A nanobody against a BrnT family toxin

The target, a BrnT family toxin from unclassified Candidatus Riflebacteria: MNPFEFFDLFDTFEWDDGNLQKNIVLHDVSPFECEEIFFNFPVLIKFDQKHSQAEKRYFALGRTDRNRFLFVGVVLRNRKVRVITGRDMNKKEVRIYEDNKKRNSPV

The starting nanobody: EVKLVESGGGLVQPGGSLRLSCAASGSISDFRITGWYRQTPGKQRDLVADILKEHITRYGDSVKGRFTISRDNTKNTVYLQMNSLKPEDTAVYYCYGITRRDLQYWGQGTQVTVSS

Backbone model:
């Protein structure tokens, strides 16, 4: 799936009582940090084909303004990005992220 | 090759307003992030404001409520409306963009001077 199409699919983020505190409690990751990865680069977007039955889901790997490396799982709903999971990258994910930075270097 | 070109800087009195423009030579729709940083002599560049796509904005703390960023894809231009200017806003203002391929581009900068 073309990751460049991801940014055409939404206009804003969706936060409500169902997800506002979840990732703070579980992973010490704030809603602001989850959003920050989309304002920074690089950001690696992958369509979650396995879990995209009823709603389109994506994984994002990126960094915050303070260089914290996050995995952010999202669903797209009514042109909004809804964060499902925000957590630190594990070792495999860091490796994938760092390898992808080499491939996305300017030509 | 994409170029970003700033305009609209100048000298203004405290309390005044300026509007900066940043024109893109290629399609601005290729940028997922467009925005403004500023730099005073001897300091690092600070975020002023940026916009994700067309609608999702964020602002540096010192400019919230006074500055407004906007983007007009039909004019290939990003704007920064600066109101209630203070001497502390004196800086070189740089337009920047990050494409969907995570390529970063900077303008050459425009001087804004706020002085009585």
């Amino acid at each position: 799936m073309n990751p460049f199409e991801f940014f055409d699919l939404f206009d804003t983020f969706e936060w409500d009582d169902g997800n506002l505190q979840k990732n703070i409690v579980l992973h010490d990751v704030s809603p602001f940090e989850c959003e920050e990865i989309f304002f920074n680069f690089p950001v690696l977007i992958k369509f979650d084909q396995k879990h995209s039955q009823a709603e389109k889901r994506y994984f994002a790997l990126g960094r915050t303004d303070r260089n914290r490396f996050l995995f952010v799982g999202v669903v797209l709903r009514n042109r909004k990005v809804r964060v499902i999971t925000g957590r630190d990258m594990n070792k495999k994910e860091v490796r994938i992220y760092e390898d992808n930075k080499k491939r996305n270097s300017p030509v | 090759e994409v170029k970003l070109v700033e305009s609209g800087g100048g000298l203004v009195q405290p309390g005044g307003s300026l509007r900066l423009s940043c024109a893109a030579s290629g399609s601005i729709s290729d940028f997922r992030i467009t925005g403004w940083y500023r730099q005073t002599p001897g300091k690092q560049r600070d975020l002023v404001a940026d916009i994700l796509k067309e609608h999702i904005t964020r602002y540096g703390d010192s400019v919230k409520g006074r500055f407004t960023i906007s983007r007009d894809n039909t004019k290939n231009t990003v704007y920064l409306q600066m109101n209630s200017l203070k001497p502390e806003d004196t800086a070189v203002y740089y337009c920047y963009g990050i494409t969907r391929r995570d390529l970063q581009y900077w303008g050459q900068g425009t001087q804004v001077t706020v002085s009585s």

The site is rich in phenylalanine. The target's helices contribute Phe4, Phe7, Phe32, Phe38 and Phe39, along with acidic Asp8, Glu35 and Glu36. Its loops add Phe10 through Phe13, Asn40 through Val43, and Asp65. Nanobody residues are numbered sequentially, not by an antibody scheme.

Every structure and outcome here is a computed prediction, with no assay behind it. Each step makes replacements in the incumbent, the best design so far, and is compared with it.

1. We begin with I51K+D102Y. In the binder's CDR2, Ile51 only grazes target Phe39; in CDR3, Asp102 lies against Phe41 and Pro42 and hydrogen-bonds to the Val43 backbone. The variant is a far poorer predicted binder. It cannot be placed reliably on the target, and either replacement could be responsible.

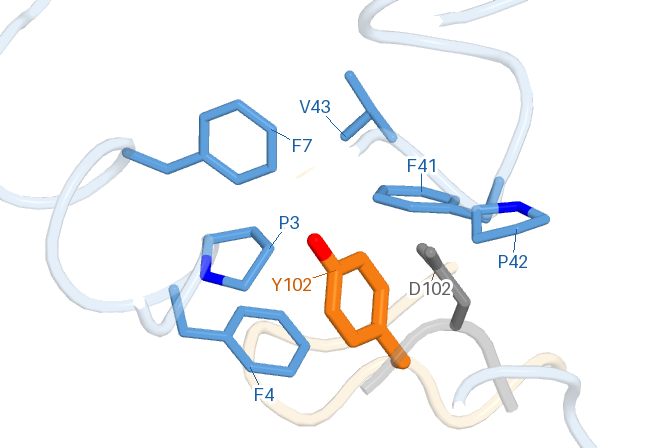
D102Y near target Phe41, Pro42 and Val43, with the old side chain gray, the new one orange and target residues blue. These views use one predicted model apiece and draw its polar contacts as dashes; a bond that most other predictions lack is treated as absent in the text.

2. Next comes I33M+R58V. Binder Ile33, in CDR1, and Arg58, in CDR2, both touch target Phe39, and Arg58 forms a salt bridge with Asp65. Together the replacements are expected to hurt badly. No dependable pose emerges, and we cannot separate their effects.

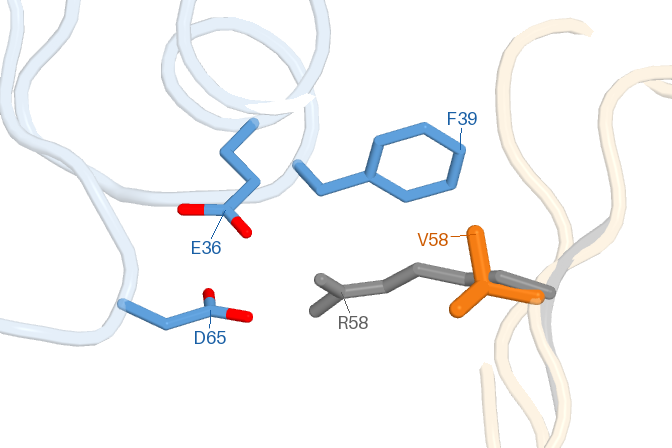
R58V, laid onto the earlier design's pose, with target Glu36, Phe39 and Asp65.

3. R58S changes that same arginine alone, the partner of target Phe39 and Asp65. Again we get a much poorer predicted binder. Its placement is uncertain, but serine plausibly lacks both the reach and the charge for this acidic patch.

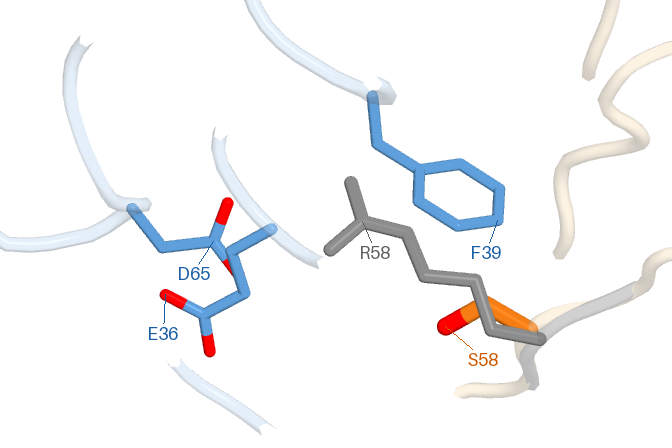
R58S, overlaid on the earlier pose, beside target Glu36, Phe39 and Asp65.

4. D102T replaces the binder aspartate that meets target Phe41, Pro42 and the Val43 backbone. This is expected to hurt severely. With no trustworthy pose, we can only infer that neutral, branched threonine fails to reproduce the aspartate's backbone hydrogen bond.

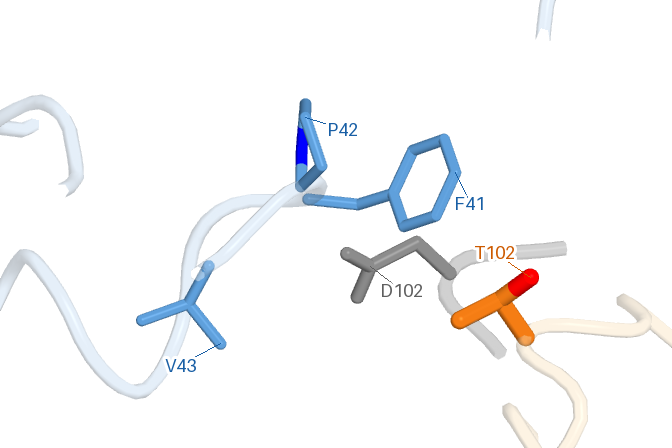
D102T with target Phe41, Pro42 and Val43.

5. I33V+I98V trims a carbon from each of two binder isoleucines: Ile33, against target Phe39, and Ile98 in CDR3, against Phe41. The result is a better predicted binder, and both valines carry forward. Each keeps its aromatic partner. Elsewhere, binder Leu52 gains Phe38, while binder Lys53 trades its Asp8 salt bridge for contact with Phe10, including a backbone hydrogen bond. Less bulk may let the loops settle differently, though this step credits neither valine alone.

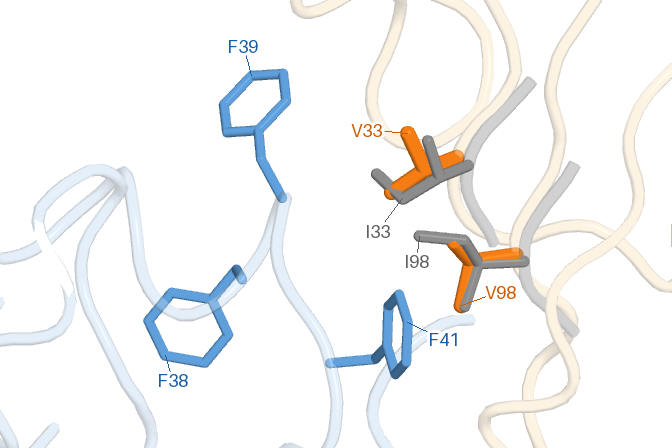
I33V+I98V with target Phe38, Phe39 and Phe41.

6. D50R reverses a charge in CDR2, where binder Asp50 rests on target Phe39. It is expected to help, and joins the incumbent. Arg50 keeps Phe39, hydrogen-bonds to Asn40 and takes over the salt bridge to Asp65. Binder Arg58 turns to Phe32 and the neighboring glutamates, while Leu52 leaves Phe7. The likely benefit is that an acidic surface now faces two arginines, each with its own partners.

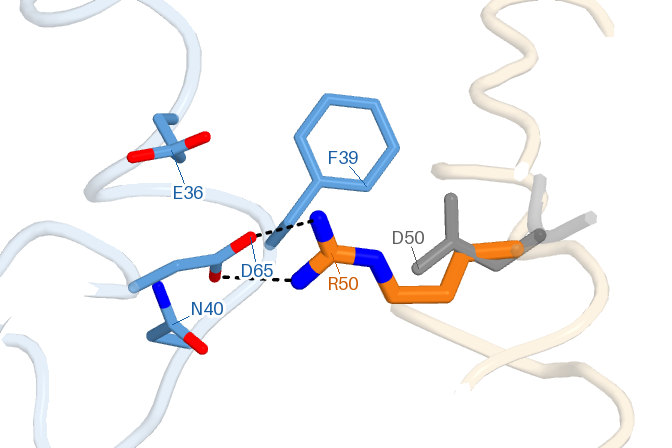
D50R with target Glu36, Phe39, Asn40 and Asp65.

7. With R100Q we move to CDR3, where binder Arg100 touches target Phe4 and pairs with Asp8. The variant is a poorer predicted binder. Glutamine retains Phe4 but loses the salt bridge. Binder Lys53 picks up Asp8 while giving up a hydrogen bond to the Phe7 backbone, apparently an inadequate exchange.

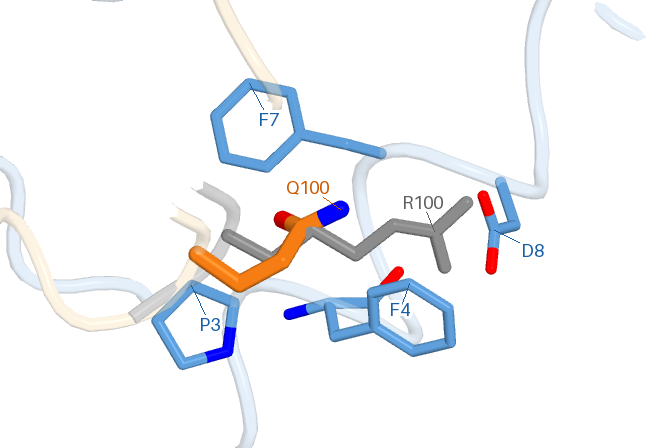
R100Q with target Pro3, Phe4, Phe7 and Asp8.

8. R58F puts a ring at binder position 58. The incumbent's arginine now lies against target Phe32 and Phe39, hydrogen-bonds to the Phe32 backbone and forms salt bridges with Glu35 and Glu36. The replacement is expected to hurt greatly. Phenylalanine touches Glu36 and Phe39 but makes none of those polar bonds, which probably matter even on so aromatic a surface.

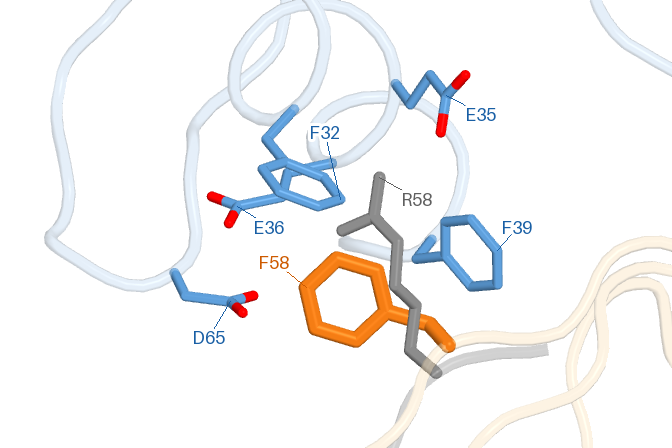
R58F with target Phe32, Glu35, Glu36, Phe39 and Asp65.

9. R58P swaps the same arginine, with its links to target Phe32, Phe39 and both glutamates, for proline. A far poorer predicted binder results. Proline reaches only Phe32, and binder Ile56 loses Thr12 and Phe13. Besides removing the charge, it may distort the local backbone.

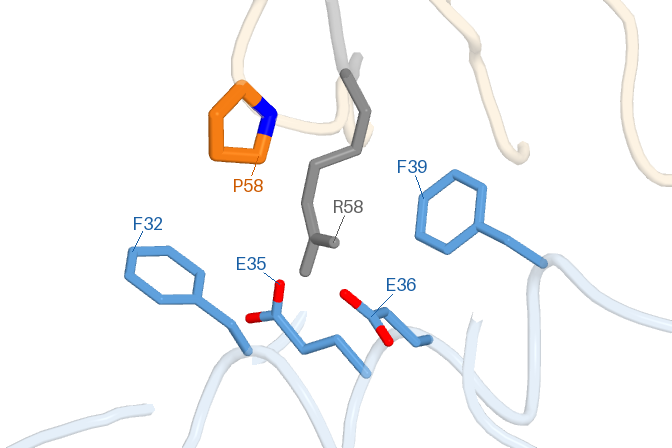
R58P with target Phe32, Glu35, Glu36 and Phe39.

10. R32K+R101G alters two binder arginines. Arg32, in CDR1, contacts target Phe7 and hydrogen-bonds to the backbones of Phe38 and Asn40; Arg101, in CDR3, touches Phe4. The pair is expected to hurt heavily. The nanobody shifts: Lys32 meets Phe4, Phe7 and Phe41 without those hydrogen bonds, and Gly101 makes no lasting contact. Either loss could contribute.

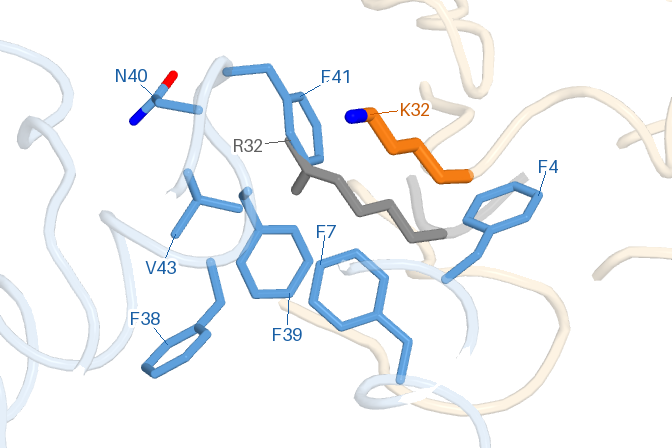
R32K with target Phe4, Phe7, Phe38, Asn40 and Phe41.

11. R50Y replaces the binder arginine that engages target Phe39, Asn40 and Asp65. This is a much poorer predicted binder. Tyrosine still touches Phe39 and even hydrogen-bonds to Asp65, but the Asn40 bond is gone. A neutral hydroxyl seems a weak substitute for the charged group.

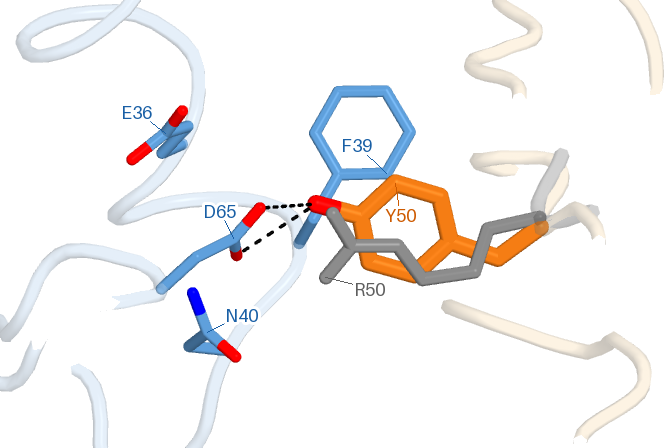
R50Y with target Glu36, Phe39, Asn40 and Asp65.

12. V98I restores the original isoleucine where binder Val98 meets target Phe41. It is expected neither to help nor to hurt appreciably, so valine stays. Isoleucine makes the same contact. This hints that I33V supplied the gain in step 5, although the background now includes Arg50.

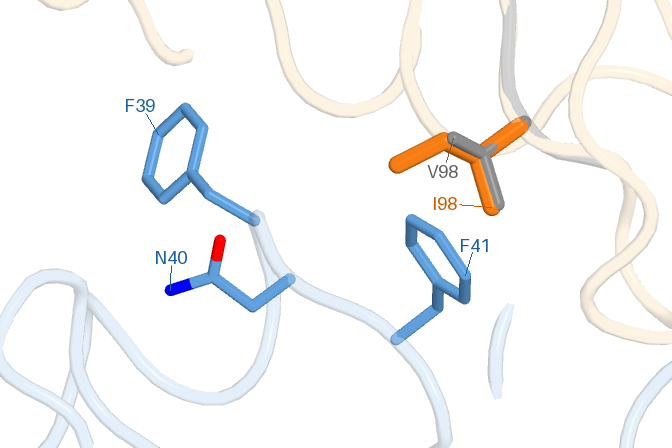
V98I with target Phe39, Asn40 and Phe41.

13. R58M puts a long, uncharged chain in place of the binder arginine that spans target Phe32, Glu35, Glu36 and Phe39. The variant is a far poorer predicted binder. Methionine touches all four residues, yet forms neither the salt bridges nor the backbone hydrogen bond. Filling the space is apparently not enough.

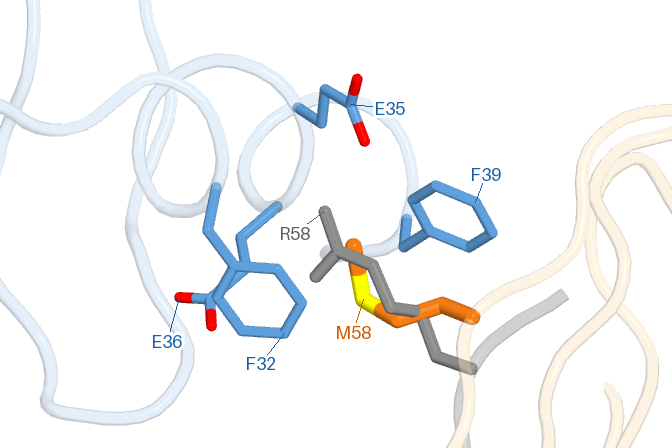
R58M with target Phe32, Glu35, Glu36 and Phe39.

14. R58D reverses the charge that the binder presents to target Glu35 and Glu36, beside Phe32 and Phe39. It is expected to hurt, though less than the neutral replacements here. Aspartate keeps only Phe39 and sits near the like charge of Asp65. Losing arginine's bonds fits the decline, but the contacts do not explain why it is milder.

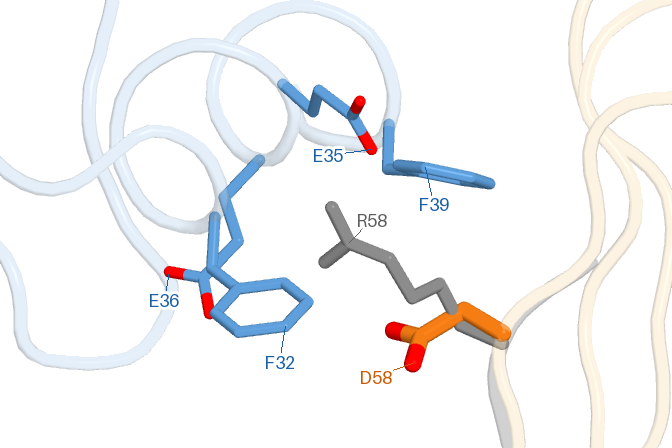
R58D with target Phe32, Glu35, Glu36 and Phe39.

15. R32H changes only the CDR1 arginine that touches target Phe7 and bonds to the Phe38 and Asn40 backbones. We get a much poorer predicted binder. The nanobody moves, and histidine lies against Phe4 and Phe41 with neither hydrogen bond. Since lysine also lost them, arginine's long reach and multiple donors probably anchor the pose.

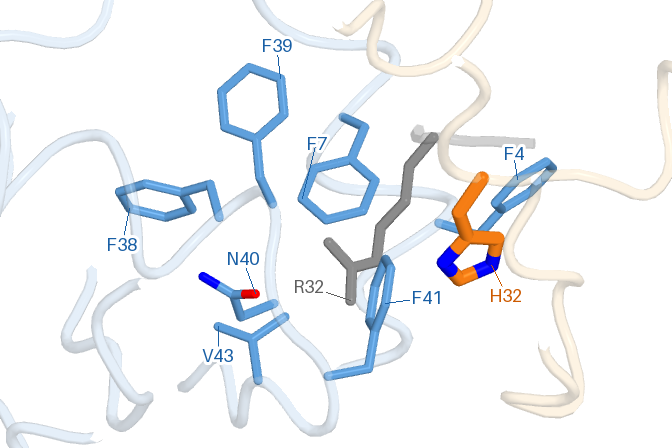
R32H with target Phe4, Phe7, Phe38, Asn40 and Phe41.

16. R50W brings a large ring system to where binder Arg50 meets target Phe39, Asn40 and Asp65. This is expected to hurt a great deal. Tryptophan touches Phe39 and Asn40 without the polar bonds, and binder Arg58 returns to Asp65, abandoning Phe32. That suggests Arg50 helps partly by freeing Arg58.

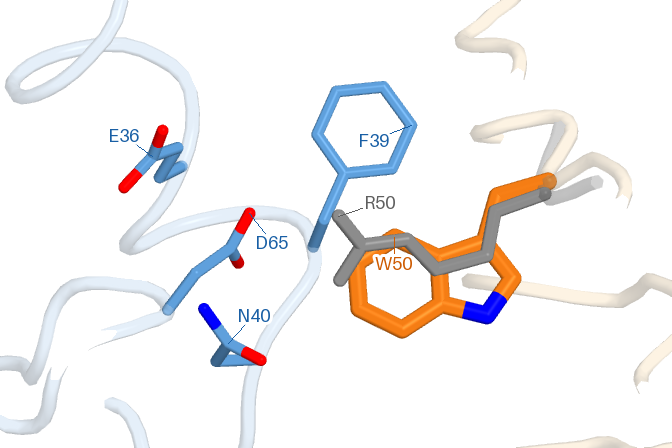
R50W with target Glu36, Phe39, Asn40 and Asp65.

17. L52F+D102A enlarges binder Leu52, nestled among target Phe13, Phe38 and Phe39, and shortens Asp102, the partner of Phe41, Pro42 and Val43. The combination is a far poorer predicted binder. It has no credible pose. Step 4 makes the loss of aspartate a reasonable suspect, leaving the effect of L52F unknown.

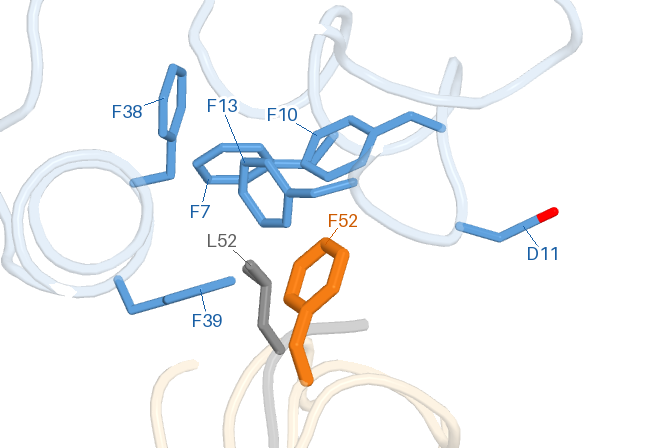
L52F with target Phe7, Phe10, Phe13, Phe38 and Phe39.

The best design overall carries I33V+D50R+I98V. It is a far better predicted binder than the start, and its interface is modelled with confidence.

Its sequence: EVKLVESGGGLVQPGGSLRLSCAASGSISDFRVTGWYRQTPGKQRDLVARILKEHITRYGDSVKGRFTISRDNTKNTVYLQMNSLKPEDTAVYYCYGVTRRDLQYWGQGTQVTVSS

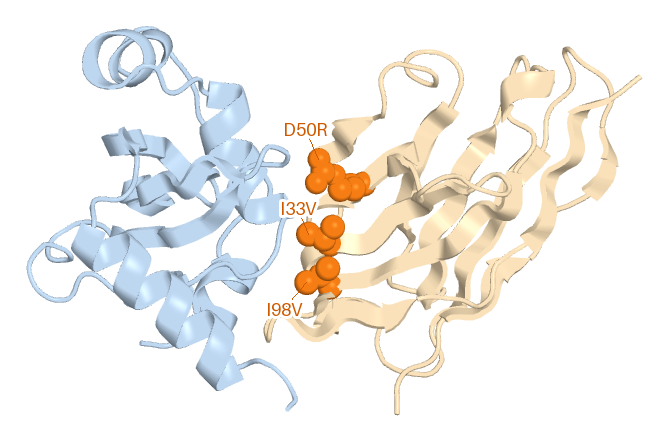
The final complex, with the target pale blue, the binder pale orange and side chains that differ from the start as orange spheres.

So what does this target want? The predictions favor aliphatic side chains against its phenylalanines: valine at binder position 33 on Phe39, and valine or isoleucine at 98 on Phe41. Binder Leu52 and Ile56 also cover aromatic surface, though neither is varied alone.

Around that core, the predictions favor arginine at four binder positions: 32 for the target's Phe38 and Asn40 backbones, 50 for Asn40 and Asp65, 58 for Glu35, Glu36 and the Phe32 backbone, and 100 for Asp8. They also favor keeping Asp102 beside the Val43 backbone. They argue against trading these polar bonds for bulk: despite the target's many phenylalanines, every aromatic replacement tried at binder positions 50 and 58 is expected to hurt badly.